# Nanobody variants against a helix and strand surface of tRNA (Cmo5U34)-methyltransferase

The binder, a 120-residue nanobody, covered a surface of the Bacillota tRNA (Cmo5U34)-methyltransferase formed by a helix, a β-strand and the loop between them. All structures and outcomes described here came from computation, and none was measured experimentally.

Target sequence: MRDNKTSQAAADYDVNVDKTIPRYHLFHDEILDLVKAAVPRPSAWLDTGCGTGTLIVKAMAEFGSTRFVAADPAPAMLQLAAEKLANSKVSFVLAGSEDLDYTDNFDVITAVMVHHYLDAAGRRQATGNCYRMLKPGGIYITFETIQPDTAAGTQIGLARWRRTQVLNGKSPEAADRHISRYGTELQPVTLAAHRQLLTAAGFSPVEVFWVSGMQAGFYGIK

Starting nanobody: QVQLVESGGGVVQPGRSLRLSCAASGFTSGIFLMGWYRQAPGKQRELVASIFTKFGSTNYADSVKGRFTISRDNSKNTMYLQMNSLKPEDTAVYYCATIANRDTIAYRYWGQGTQVTVSS

Predicted complex (target, then binder):
């Protein structure tokens, strides 16, 4: 990764992510709706792997009294987030989820398209950190690329994902390069494995609340 | 009181070099990002270079990559911009800026600016 872990340079990310991730903008809308239902007046919200800060921009419009922490290990991503969000009720941290050391601080923690880059040990550590960093009654919300239950399901899912990227304006070569990251740079796990990971970290309840193609959204409450 | 004071601007011929300095004072903690911006007449202010206080990671505008170098002296809260191979299009007022985390807000602070003019 030159300046971040995604398939896009940070400068191009906001322009190109919708071509790569089907329904990406709906992930943010679903998160905001979920928070309104589950923790309607959060005082503190961590977005880990915040990228260019798009979720925080949307959340500030809906949650005017909330303070935000924007964390990302990629300097280029945080530079762009800082351009969007300076002088707003947000502070910035140059760190990945594994390296954050808050305890009982946040009502909401979000990780959107972030933890699927981690191996099994890193995924456990990042998830355990998110549990520790939440206040009791707080909510962890994550979207990730997932592994379908069967090999045939994976083959079909990747073919559908490739086709959608080309229909959205990517060249076939760019789509193939992105798809080749599945199972190498991306380390997806099944829906069942995700639920078990969250349950083992201590969350209860744990829910799958969104599934779209090769992506799913999960939440757990502390 | 927080202050940012730039120095080192001036008039130079194309191809020459200048070094800008920015002295930051009044910051008790929480400086996250330091940078140089520039504004040419009739144009919007643009980022030139920035440096994070943690690990010293840097970013550069494409137009200055390979010619300009940002650095800081950790012991003095001073930031530098080494500007080599200057071109007429580098003519602008250069501003030092910081972003500092203070409680729940990441504040941006600006210096007064220093003029750089590149002309024959």
């Amino acid at each position: 990764m030159r300046d971040n872990k995604t398939s896009q340079a940070a400068a191009d990310y906001d322009v190109n992510v919708d071509k790569t991730i089907p329904r990406y903008h709906l992930f943010h809308d679903e998160i905001l709706d979920l928070v309104k239902a589950a923790v309607p007046r959060p005082s503190a919200w961590l977005d880990t792997g915040c990228g260019t800060g798009t979720l925080i921009v949307k959340a500030m419009a809906e949650f005017g009294s909330t303070r935000f922490v924007a964390a990302d290990p990629a300097p280029a991503m945080l530079q762009l987030a800082a351009e969007k969000l300076a002088n707003s009720k947000v502070s910035f941290v140059l760190a990945g989820s594994e390296d954050l050391d808050y305890t009982d601080n946040f009502d909401v923690i979000t990780a959107v398209m972030v933890h699927h880059y981690l191996d099994a040990a890193g995924r456990r550590q990042a998830t355990g950190n998110c549990y520790r960093m939440l206040k009791p009654g707080g909510i962890y919300i994550t979207f990730e690329t997932i592994q379908p239950d069967t090999a045939a399901g994976t083959q079909i899912g990747l073919a559908r994902w490739r086709r959608t990227q080309v229909l959205n304006g990517k060249s076939p070569e760019a789509a193939d390069r992105h798809i080749s990251r599945y199972g190498t740079e991306l380390q997806p796990v099944t829906l069942a494995a995700h639920r078990q990971l969250l349950t083992a970290a201590g969350f209860s309840p744990v829910e799958v609340f969104w599934v779209s193609g090769m992506q799913a959204g999960f939440y757990g409450i502390k | 009181q927080v202050q940012l004071v730039e120095s080192g601007g001036g008039v130079v011929q194309p191809g020459r070099s200048l070094r800008l300095s920015c002295a930051a004072s009044g910051f008790t903690s929480g400086i996250f990002l330091m940078g140089w911006y520039r504004q040419a007449p009739g144009k919007q202010r643009e980022l030139v270079a920035s440096i994070f206080t943690k690990f010293g990671s840097t970013n550069y505008a494409d137009s200055v990559k390979g010619r300009f170098t940002i650095s800081r002296d950790n012991s003095k809260n001073t930031m530098y911009l080494q500007m080599n191979s200057l071109k007429p299009e580098d003519t602008a007022v250069y501003y030092c800026a910081t972003i500092a985390n203070r409680d729940t807000i990441a504040y941006r602070y600006w210096g007064q600016g220093t003029q750089v003019t590149v002309s024959s």

Residues were numbered sequentially along each chain, not by an antibody scheme. In the starting complex, binder Phe32 and Phe52 lay over a hydrophobic patch comprising target Pro75, Leu78, Phe92, Val93 and Leu94. Binder Ser50 hydrogen-bonded to Gln79 of the target helix, while binder Tyr37 and Arg108 engaged Glu83 one turn further along. CDR3 followed the target's loop and strand from Asn87 to Phe92. Each variant was made from, and compared with, the best design so far, termed the incumbent.

## 1. Ala106Ile

With Ala106Ile, predicted binding went down. In CDR3, Ala106 had formed main-chain hydrogen bonds with target Asn87 and Val90 and rested against Phe92. The variant could not be placed reliably on the target, but a branched side chain plausibly crowded this close approach of the backbones. The mutation was discarded.

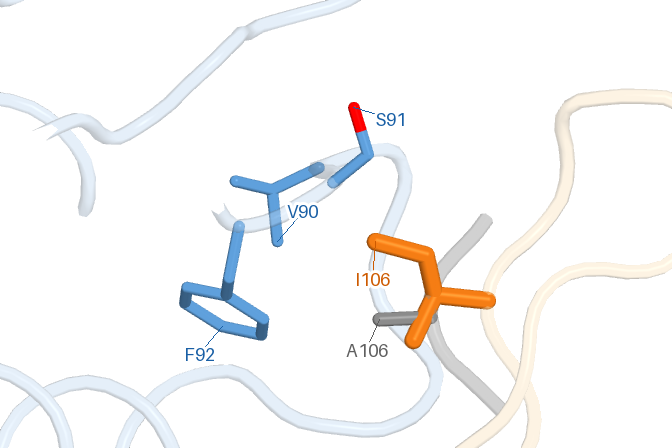
Ala106Ile laid onto the earlier pose, with the old side chain in gray, the new one in orange, and target Val90, Ser91 and Phe92 in blue. These views use one predicted model apiece and draw its polar contacts as dashes; the text goes by what most predictions agree on, which may be fewer bonds.

## 2. Leu33Ile and Thr104Ser

Our model estimated that Leu33Ile with Thr104Ser left binding essentially unchanged. In CDR1, isoleucine only grazed target Gln79 and Ala82, as leucine had. In CDR3, serine preserved threonine's contact with target Arg67 and its main-chain hydrogen bond to Val90. Binder Phe32 gained contact with target Leu94, while binder Arg108 lost a hydrogen bond to target Ala82. Neither conservative mutation was kept.

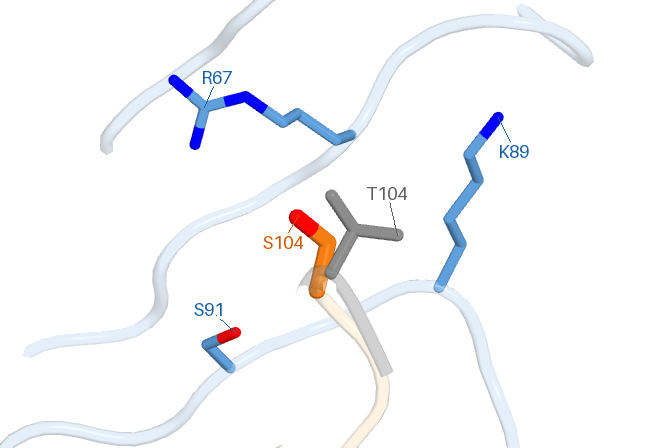
Thr104Ser beside target Arg67, Lys89 and Ser91.

## 3. Ser50Val and Ala106Leu

When introduced together, Ser50Val and Ala106Leu were predicted to impair binding. No dependable structure of the complex emerged. Valine lacked the hydroxyl through which Ser50, in CDR2, had bonded to target Gln79, and leucine may have been too large beside target Phe92. Either could have been responsible, and both were dropped.

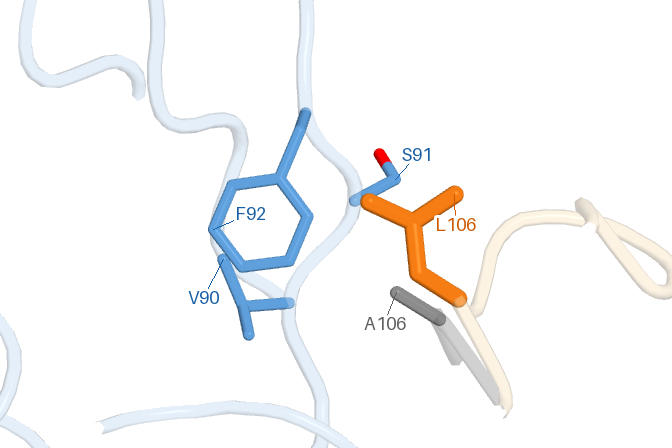
Ala106Leu superimposed on the earlier pose, near target Val90, Ser91 and Phe92.

## 4. Ile105Tyr and Ala106Ser

Ile105Tyr and Ala106Ser in CDR3 raised computed binding relative to the incumbent. Tyrosine kept isoleucine's contacts with target Ser88 and Lys89, though not with Asn87. Serine retained alanine's interactions, added a main-chain hydrogen bond with target Ser88 and bonded through its hydroxyl to the Val90 backbone. Binder Ile99 also reached target Ala86, and binder Thr104 reached target Lys89.

A small polar side chain appeared well suited to the exposed backbone here, although the effects of the two mutations were not separated. This variant became the incumbent.

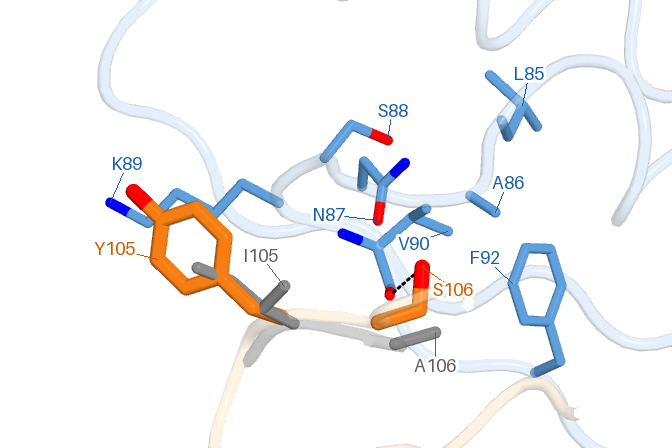
Ile105Tyr and Ala106Ser with target residues Leu85 through Val90 and Phe92.

## 5. Asp103Pro and Tyr107Phe

The variant carrying Asp103Pro and Tyr107Phe was expected to come out about level with the incumbent. Both CDR3 positions stayed peripheral, the first near target Ser91 (and, as proline, Arg67) and the second near Asn87. Binder Tyr105 gained packing and a hydrogen bond with target Asn87, whereas binder Thr104 lost its contact with target Lys89 and its bond to Val90. These shifts may have offset each other, and the incumbent was retained.

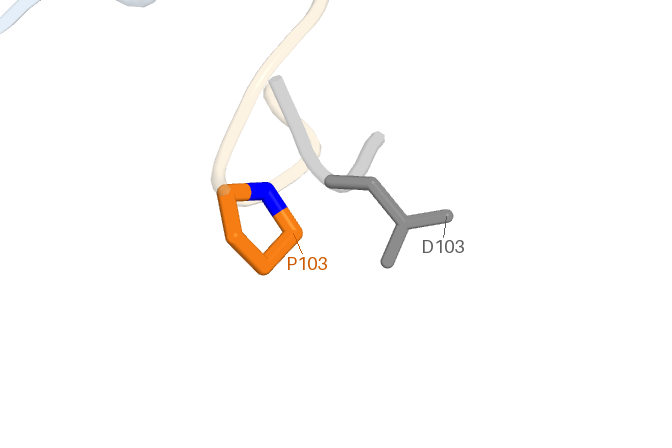
Asp103Pro, with no target residue near enough to be drawn.

## 6. Phe32Arg

With Phe32Arg, predicted binding fell sharply. The CDR1 phenylalanine had nestled against target Leu78, Phe92 and Val93. The variant's position on the target was uncertain, but replacing an aromatic ring with a flexible, charged side chain probably suited this nonpolar patch poorly. Phe32 was kept.

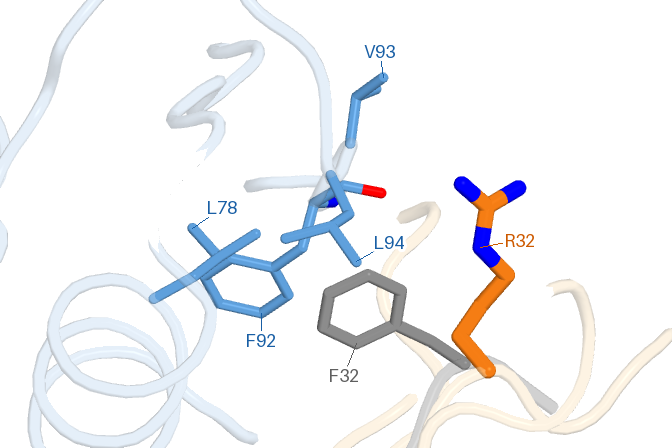
Phe32Arg overlaid on the earlier pose, among target Leu78, Phe92, Val93 and Leu94.

## 7. Leu33Trp and Tyr105Asp

Our model estimated that Leu33Trp with Tyr105Asp greatly diminished binding, and it gave no trustworthy arrangement of the complex. Binder Leu33 had only brushed the target helix, while Tyr105 had lain against target Ser88 and Lys89. Tryptophan may have been too bulky, or the short, charged aspartate may have failed to replace the ring's packing. The pair was rejected.

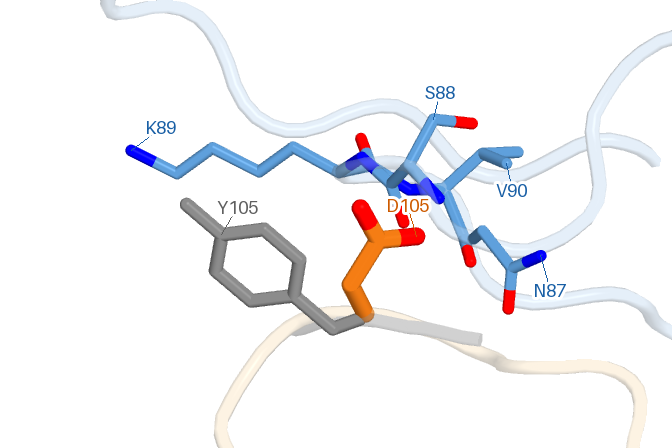
Tyr105Asp laid onto the earlier pose, beside target Asn87, Ser88, Lys89 and Val90.

## 8. Phe52Met

When introduced into CDR2, Phe52Met weakened modelled binding. The phenylalanine had contacted target Pro75, Leu78 and Leu94, spanning helix and strand. Methionine's contacts could not be assigned with confidence. Because it is also nonpolar, the loss suggested that the ring's shape and rigidity mattered as well as its hydrophobicity. The incumbent stood.

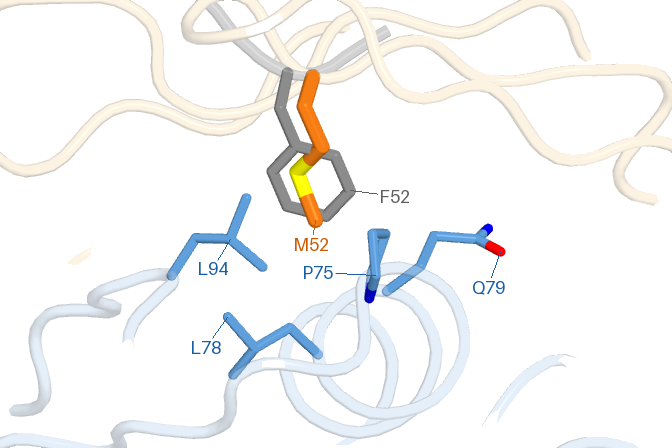
Phe52Met with target Pro75, Leu78, Gln79 and Leu94.

## 9. Leu33Gln

Leu33Gln on the binder put predicted binding far below that of the incumbent. Leucine's marginal contact with target Gln79 and Ala82 did not explain so large a loss, and the variant had no well-defined binding mode. Since isoleucine had been tolerated and the tryptophan-containing pair had not, a medium-sized aliphatic residue might have supported the binder's own loops next to Phe32. Leucine was retained.

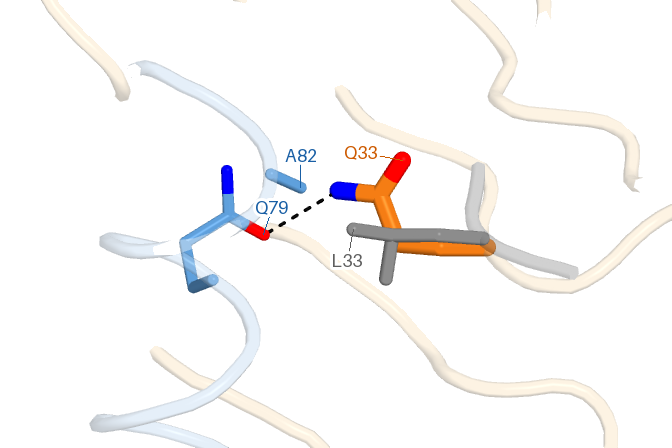
Leu33Gln near target Gln79 and Ala82.

## 10. Arg108Asn

Arg108Asn was expected to finish far behind the incumbent. This CDR3 arginine had formed a salt bridge with target Glu83 and a hydrogen bond from its backbone to Asn87. The new complex could not be modelled reliably, but a short, neutral asparagine could not supply the charge pairing, which was the likely cause. The mutation was not carried forward.

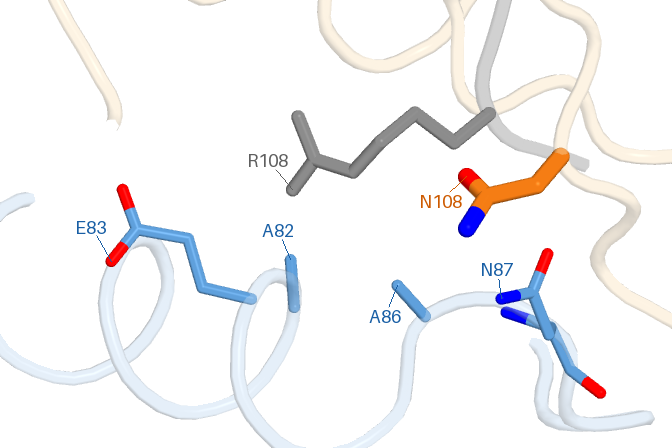
Arg108Asn with target Ala82, Glu83, Ala86 and Asn87.

## 11. Thr104Gly

With Thr104Gly, predicted binding rose substantially. Threonine had leaned on target Arg67 and Lys89 and shared a main-chain hydrogen bond with Val90, whereas glycine only skimmed this region. Binder Ser106 gained a hydrogen bond to the backbone of target Asn87, and binder Ile99 lost contact with target Ala86.

The contacts alone did not account for the size of the gain. Glycine may have allowed CDR3 a less strained turn that seated Ser106 more favorably. This variant became the incumbent.

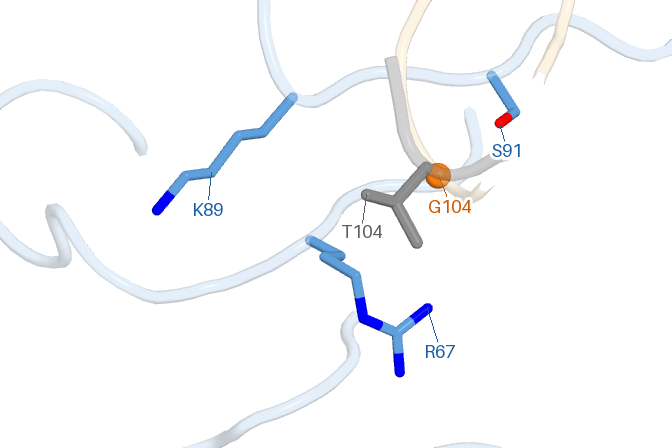
Thr104Gly beside target Arg67, Lys89 and Ser91.

## 12. Gly104Pro

Our model estimated that Gly104Pro reduced binding. Proline restored the interactions that threonine had made with target Arg67, Lys89 and Val90, and binder Ile99 again met target Ala86. However, binder Ser106 lost its side-chain bond to target Asn87. Taken with the threonine and serine results, this suggested that backbone freedom mattered more here than side-chain packing. Glycine was kept.

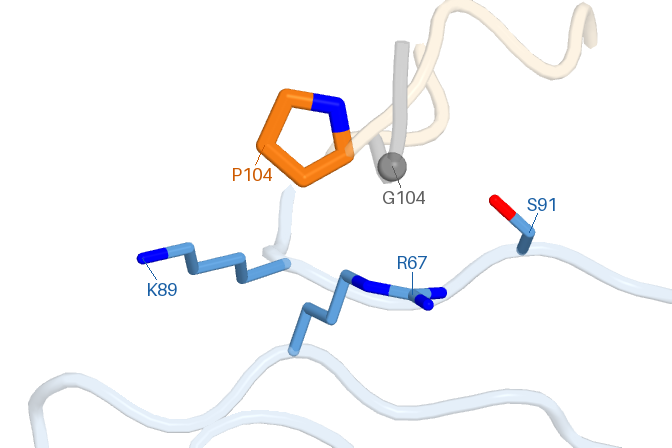
Gly104Pro with target Arg67, Lys89 and Ser91.

## 13. Asn101Leu

When introduced into CDR3, Asn101Leu had no appreciable effect on computed binding. Asparagine had contacted target Ser91 and Phe92 and hydrogen-bonded to the Phe92 backbone. Leucine kept only the packing against Phe92, a contact that binder Ile99 now lost. The hydrogen bond thus seemed dispensable, perhaps because burying leucine compensated for it. The incumbent was unchanged.

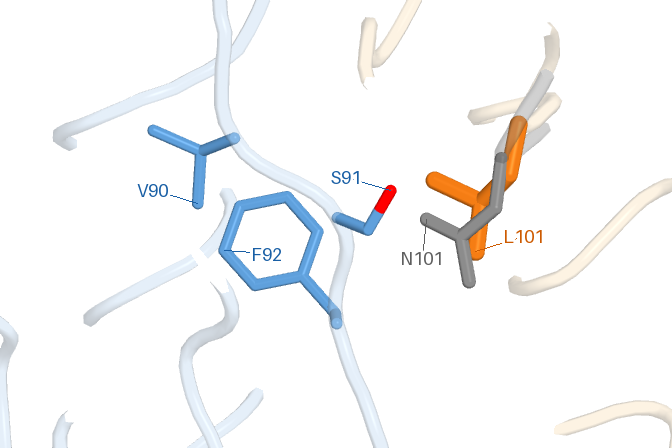
Asn101Leu next to target Val90, Ser91 and Phe92.

## 14. Phe55Asn

Phe55Asn in CDR2 lifted predicted binding above that of the incumbent. Neither side chain made more than glancing contact with target Leu94. However, the adjacent binder Lys54 gained a hydrogen bond to the Leu94 backbone, and binder Ile99 regained contact with target Ala86. The benefit was therefore probably indirect, with asparagine perhaps favoring a turn that brought Lys54 into reach. The mutation was adopted.

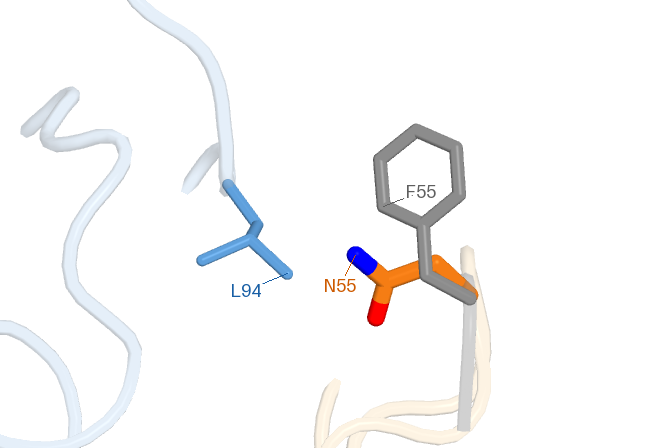
Phe55Asn near target Leu94.

## The best design and the preferences of the target

The best design was variant 14, which carried Phe55Asn, Thr104Gly, Ile105Tyr and Ala106Ser. It was predicted to bind far better than the starting nanobody, and its interface was modelled with confidence.

Final sequence: QVQLVESGGGVVQPGRSLRLSCAASGFTSGIFLMGWYRQAPGKQRELVASIFTKNGSTNYADSVKGRFTISRDNSKNTMYLQMNSLKPEDTAVYYCATIANRDGYSYRYWGQGTQVTVSS

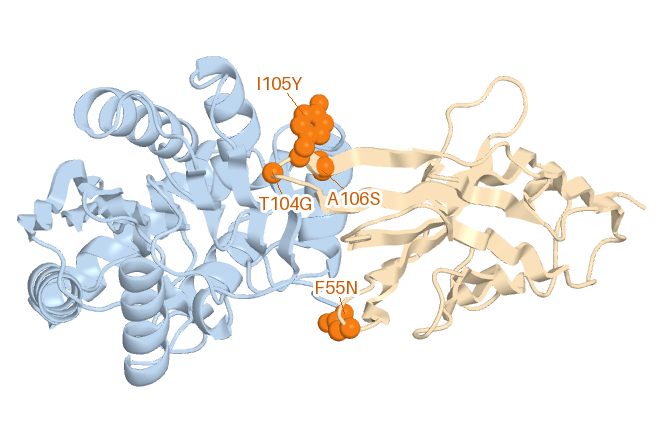
The final complex, with the target in pale blue, the binder in pale orange and the side chains that differ from the start as orange spheres.

Over the target's hydrophobic patch, the predictions favored aromatic rings at binder positions 32 and 52. Along the helix, they favored a long, positively charged side chain at binder position 108, paired with target Glu83. Binder Tyr37 and Ser50 supplied further hydrogen bonds to the helix, although neither was tested alone.

Along the target's loop and strand, the preferred CDR3 bonded mainly to backbone atoms. In the final model, binder Gly104 paired with target Val90, Tyr105 lay across target Asn87 to Lys89, and Ser106 bonded to target Asn87, Ser88 and Val90. The predictions thus favored flexibility at 104 and, as a pair, an aromatic residue at 105 with a small hydroxyl-bearing one at 106. At the edge of the interface, they preferred leucine or isoleucine at binder position 33 and asparagine over phenylalanine at 55.

The changes they disfavored in the binder were a positive charge at 32, a polar residue at 33, loss of the ring at 52, proline in place of glycine at 104, bulk at 106 and removal of the charge at 108.